# Editing an Antibody Fv Against a Corrinoid Adenosyltransferase

Target, corrinoid adenosyltransferase from an Elusimicrobiota bacterium: MKTRLGKGDDGTTRLADGTRVRKSDPRVAACGELDELNCRLGAARAALPRRLRGLSRSLLRIQTELFEIGGRKPPPGRFVRALELELRAMQTALPSLEGFVLPGGRRASVELHLARSACRRAERAAAALSRPAPGALPYLNRLSDWLFAAARRAS

Starting Fv: VH: EVQLVESGGGLVQPGGSLRLSCAASGFTFNKFGIHWVRQAPGKGLEWVASIRPRSGRTSYADSVKGRFTISADTSKNTAYLQMNSLRAEDTAVYYCARNWFIITHDGYYRDHPLDYWGQGTLVTVSS VL: DIQMTQSPSSLSASVGDRVTITCRASQSISDYLAWYQQKPGKAPKLLIYSTYILESGVPSRFSGSRSGTDFTLTISSLQPEDFATYYCQQSDSGLFTFGQGTKVEIK

The site was largely helical and rich in arginine. Target R81, R88, R116, R120 and R142 mixed with acidic E84 and D145, polar Q91, and nonpolar L97 and F148. The starting Fv made most of its contacts through CDR-H3, while VL covered the area around target R81 and R142.

All structures and binding outcomes here were computed, and none was measured. Numbering is sequential along each chain. Binder residues carry VH or VL, and unprefixed residues belong to the target. Each round was compared with the parent, the best design up to that point.

## Round 1: VH Y109L + VL Y49R

VH Y109L + VL Y49R was predicted to be strongly deleterious. In the parent, VH Y109 in CDR-H3 hydrogen-bonded to the L97 backbone, and the framework residue VL Y49 rested against E84. Leucine cannot make that side-chain bond, but the variant could not be placed reliably on the target, so the cause remained uncertain. Both edits were dropped.

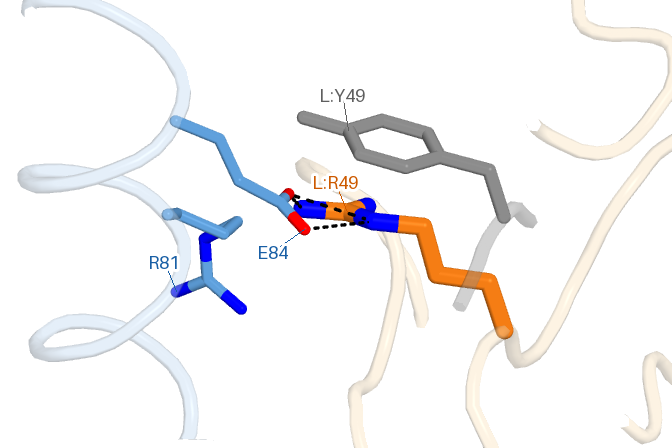
VL Y49R is shown with the old side chain in gray, the new one in orange, and target R81 and E84 in blue. These views use one predicted model apiece and draw its polar contacts as dashes; some don't hold up in repeat predictions, and the text doesn't count them.

## Round 2: VH I102V + VH I103Q

The CDR-H3 pair VH I102V + VH I103Q ranked higher and became the parent. The valine stayed against D145 and also met L87. The glutamine gave up contact with F148, kept Q91 and L97, and added a hydrogen bond to the L97 backbone. Nearby, the VH F101 backbone bonded to Q91, and VH H105 traded bonds with R120 and D145 for one with R116. An amide plausibly suited the exposed loop backbone, although neither edit was tested alone.

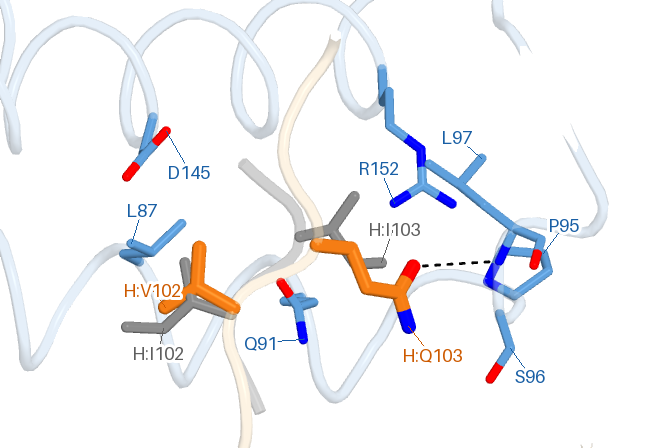
VH I102V + VH I103Q appears among target residues including L87, Q91, L97 and D145.

## Round 3: VH F32W + VH W100F + VH H105F

Predicted binding was much stronger with VH F32W + VH W100F + VH H105F, and all three were carried forward. In CDR-H1, VH W32 lay against R88, which phenylalanine had only grazed. In CDR-H3, VH F100 retained R88 and Q91 but released L87.

VH F105 lost the histidine's bond to R116 and contact with R120, settling among P103, H113, R116 and F148. Salt bridges also formed from VH D106 to R120 and from VH R110 to E84. A nonpolar ring may fit this ring-lined recess better than histidine, but the gain belonged to the edits jointly.

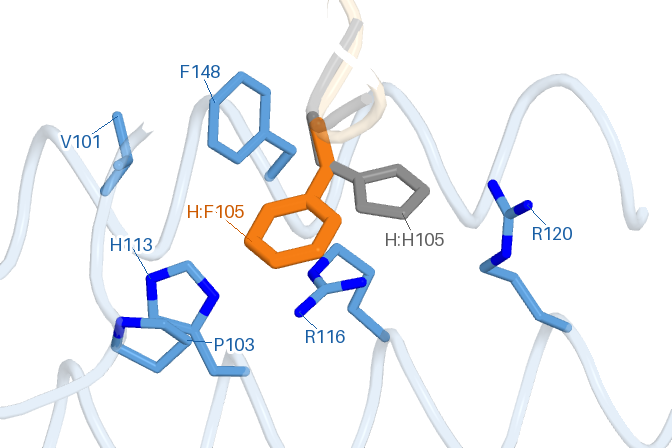
VH H105F is drawn with target V101, P103, H113, R116, R120 and F148.

## Round 4: VH F100Y + VH Y109R

The predicted effect of VH F100Y + VH Y109R was negative, and the parent stood. The new tyrosine kept its neighbors and hydrogen-bonded to Q91, while VH position 109 had no lasting contact before or after. Elsewhere, VH H112 lost its bond to E84, and VL packing against P138 and R142 fell away. Those losses may have outweighed the added bond.

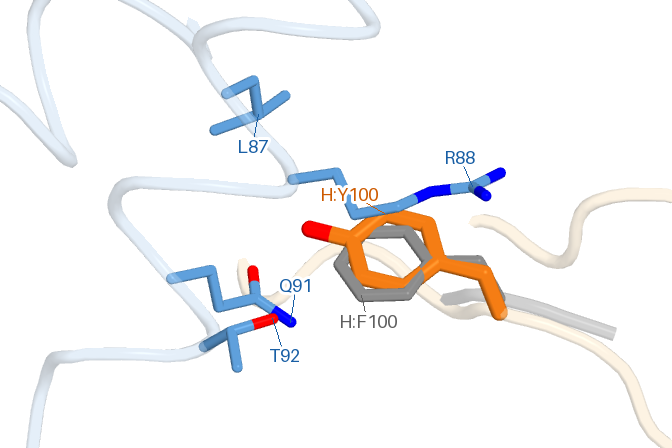
VH F100Y is shown beside target L87, R88, Q91 and T92.

## Round 5: VH K31Q + VH Q103T

VH K31Q + VH Q103T ranked lower and was set aside. VH K31 in CDR-H1 had bonded to the backbone at T92 and L94, whereas glutamine reached only T92. Threonine at VH 103 still touched L97 but no longer bonded to its backbone. Both replacements were shorter, suggesting that reach mattered along this stretch of the target.

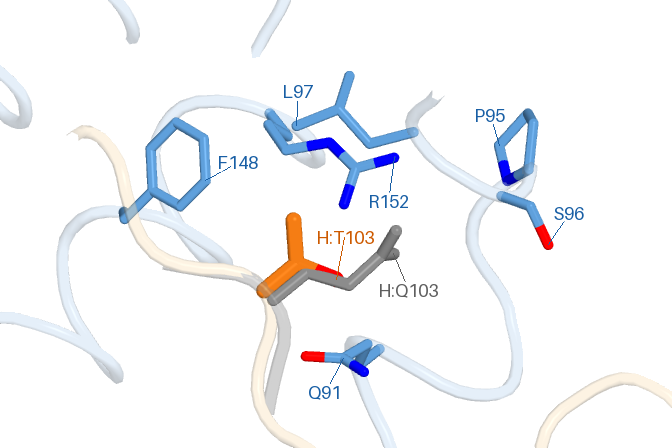
VH Q103T appears with target residues including Q91, L97 and F148.

## Round 6: VH R54D + VH R110F + VL Y32L

With VH R54D + VH R110F + VL Y32L, predicted binding was far weaker, so none was kept. In the parent, VH R54 in CDR-H2 touched S96, VH R110 in CDR-H3 bridged E84 and D145, and VL Y32 in CDR-L1 bonded to N141 and leaned on R142. No dependable complex emerged for the variant. Removing the positive charge between two target acids is a plausible but unproven cause.

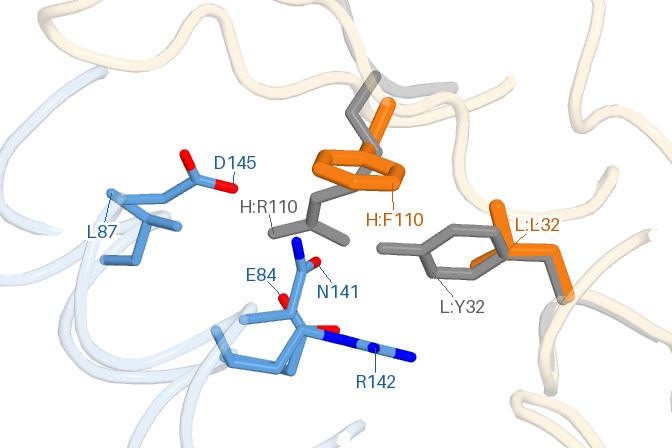
VH R110F + VL Y32L is overlaid on the parent's pose near target E84, N141, R142 and D145.

## Round 7: VH T104D + VH D106E

VH T104D + VH D106E, both in CDR-H3, was predicted to be deleterious and was discarded. VH position 104 only brushed D145 and F148 in either form, and VH E106 preserved the salt bridge to R120. The contacts did not explain the result, though a new carboxylate near D145 might have been unfavorable.

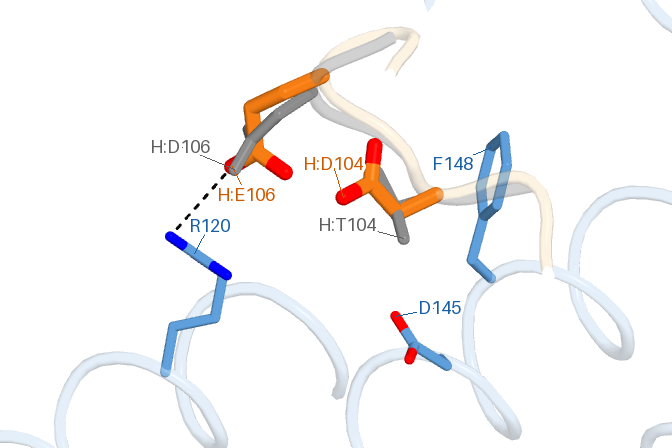
VH T104D + VH D106E is drawn with target R120, D145 and F148.

## Round 8: VH R110Y + VL E55M

VH R110Y + VL E55M ranked far lower, leaving the parent in place. Tyrosine replaced the arginine's salt bridges to E84 and D145 with a hydrogen bond to D145. In CDR-L2, methionine lost the glutamate's marginal contact with R81. Each edit removed a charge opposite to that of its target neighbors, so poorer charge matching is a reasonable inference.

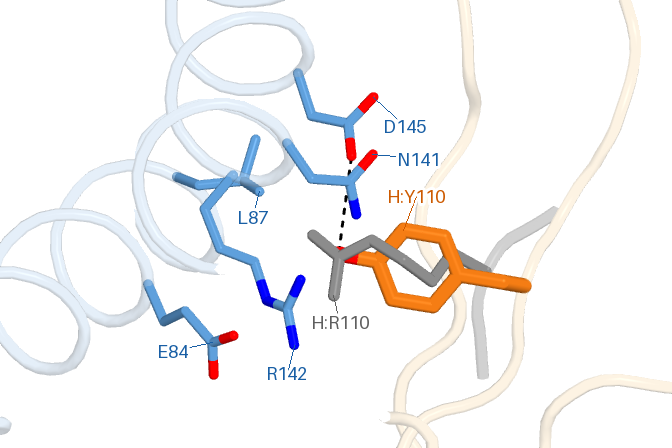
VH R110Y is shown with target E84, L87, N141, R142 and D145.

## Round 9: VH V102I + VH F105H + VH H112N

Predicted binding weakened with VH V102I + VH F105H + VH H112N, and this CDR-H3 set was dropped. Isoleucine kept the valine's partners. Histidine at VH 105 left P103 and H113 for R120, and the VH D106 salt bridge to R120 disappeared. VH N112 lost the hydrogen bond to E84. Any of these losses could have contributed.

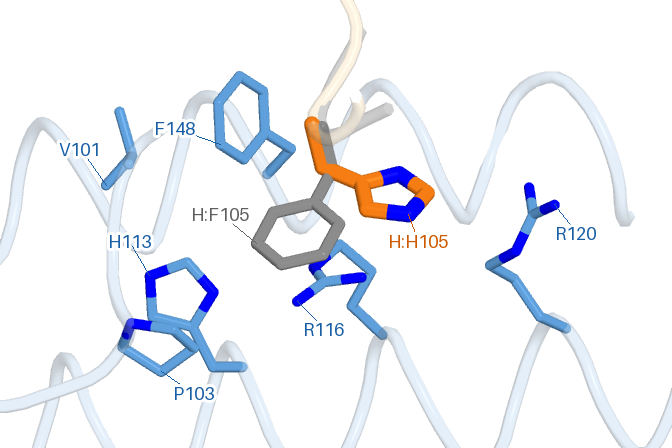
VH F105H appears among target residues including P103, H113, R116 and R120.

## Round 10: VH V102L + VL Y32F

VH V102L + VL Y32F had a negative predicted effect and was not retained. Leucine met L87 and D145 as valine had. Lacking the hydroxyl, VL F32 lost the bond to N141 and only skimmed R142, while VH H112 lost its bond to E84. The cost of these changes could not be separated from that of leucine's extra bulk.

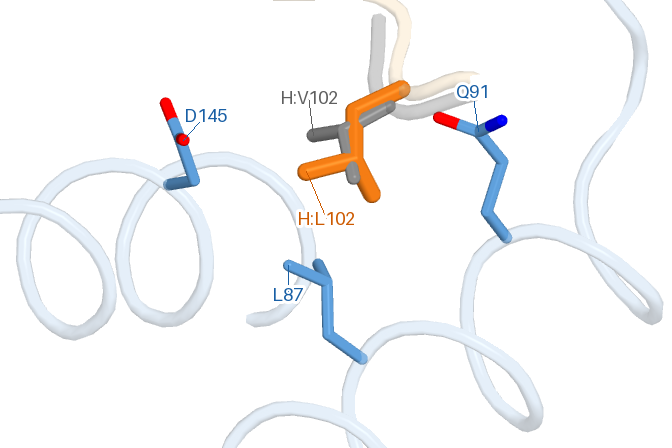
VH V102L is shown beside target L87, Q91 and D145.

## Round 11: VH R54K + VL Y32S + VL Y49R

VH R54K + VL Y32S + VL Y49R was predicted to be neutral, and the parent was kept. Lysine preserved the S96 contact, while serine gave up N141 and R142. VL R49, replacing a tyrosine that had grazed R81, formed a salt bridge with E84 but approached the like-charged R88. VH R110 meanwhile lost its own bridge to E84 and bonded to N141. Gains and losses apparently balanced.

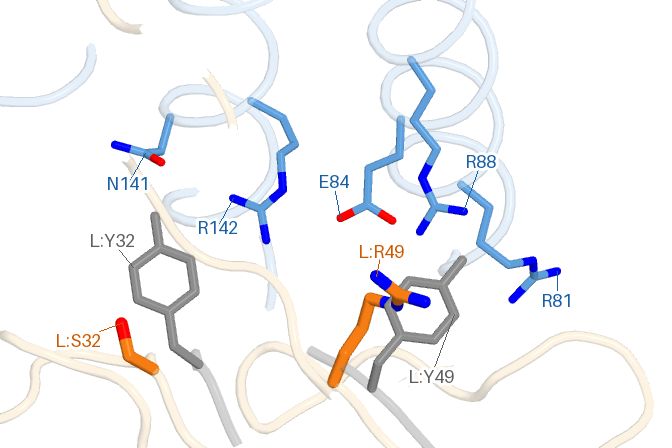
VL Y32S + VL Y49R is drawn with target R81, E84, R88, N141 and R142.

## Round 12: VL T51S + VL I53V

The CDR-L2 pair VL T51S + VL I53V was predicted to be beneficial and became the parent. VL position 51 had no persistent contact in either form. VL V53 kept V80 and R81 and added G77. Between them, the unedited VL Y52 gained a bond to the P75 backbone and contacts with G77 and G135, although VL Y32 released N141 and R142. Smaller neighbors may have let VL Y52 approach the glycines, which leave room for a flat ring.

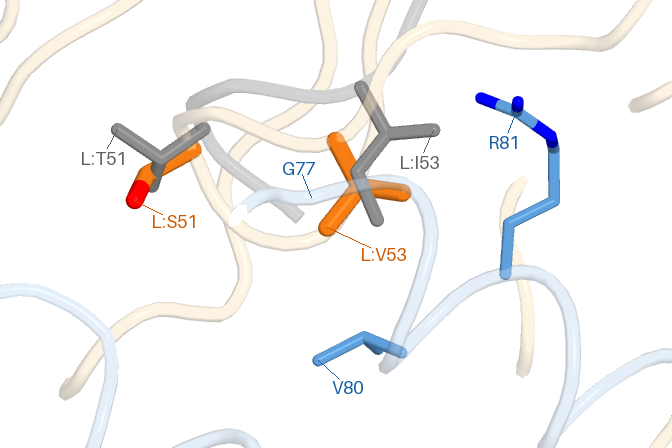
VL T51S + VL I53V appears beside target G77, V80 and R81.

## Round 13: VH G107E + VL Y52N + VL V53M

The predicted effect of VH G107E + VL Y52N + VL V53M was strongly negative, and the edits were dropped. VH G107 in CDR-H3 had lightly touched the target's F100, and glutamate found no stable partner. VL N52 lost the tyrosine's hold on P75, G77, G135 and P138, and VL M53 lost R81. Removing the ring was the most visible loss, though its share was not isolated.

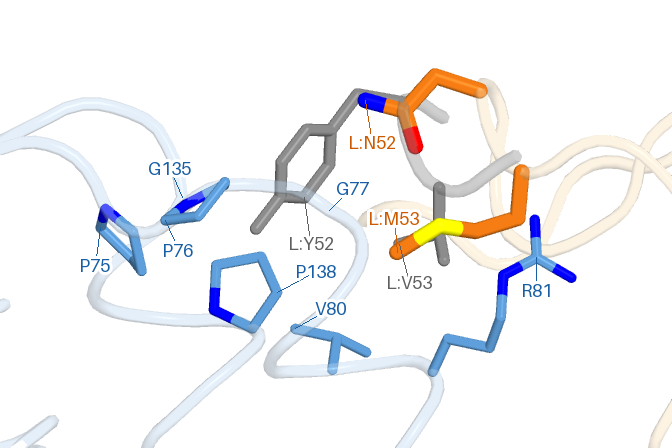
VL Y52N + VL V53M is shown with target residues including P75, G77, R81, G135 and P138.

## Round 14: VH F100W + VH V102I + VH F105H

VH F100W + VH V102I + VH F105H, all reversions to starting residues, ranked far lower and was rejected. Tryptophan regained L87, isoleucine added R142, and histidine bonded to R116. However, VH position 105 again lost P103 and H113, and the salt bridges from VH D106 to R120 and VL D31 to R142 broke. Added bulk and a more polar ring may together have altered how the loop sat.

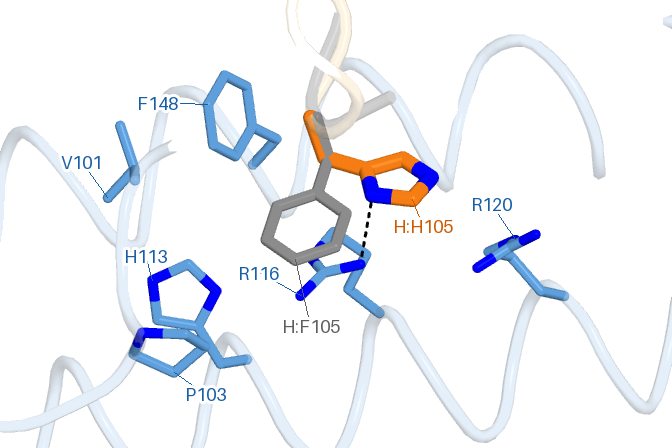
VH F105H is drawn amid target V101, P103, H113, R116, R120 and F148.

## What the target wants from a binder

The best design came from round 12 and ranked far higher than the start. It carried VH F32W + VH W100F + VH I102V + VH I103Q + VH H105F + VL T51S + VL I53V.

Final Fv: VH: EVQLVESGGGLVQPGGSLRLSCAASGFTFNKWGIHWVRQAPGKGLEWVASIRPRSGRTSYADSVKGRFTISADTSKNTAYLQMNSLRAEDTAVYYCARNFFVQTFDGYYRDHPLDYWGQGTLVTVSS VL: DIQMTQSPSSLSASVGDRVTITCRASQSISDYLAWYQQKPGKAPKLLIYSSYVLESGVPSRFSGSRSGTDFTLTISSLQPEDFATYYCQQSDSGLFTFGQGTKVEIK

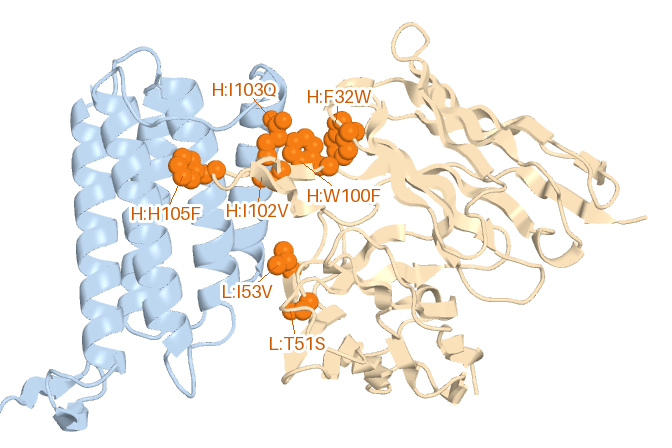
The final complex is shown with the target in pale blue, the binder in pale orange, and side chains that differ from the start as orange spheres.

Because edits always came in groups, preferences at single positions remain inferences. In VH, the predictions favored aromatic rings at 32 and 100 against R88, a compact valine at 102, a long polar side chain at 103 beside Q91 and L97, and phenylalanine at 105 among P103, H113, R116 and F148. In VL, they favored tyrosine at 52, flanked by small residues, against the target's glycines and prolines.

They also favored locally matched charge: VH R110 between E84 and D145, with VH D106, VH D115 and VL D31 facing R120, R88 and R142, respectively. On this computed evidence, the edits to avoid are those that neutralize VH 110, restore histidine at VH 105, enlarge VH 102, shorten VH 31 and VH 103 together, or remove the ring at VL 52.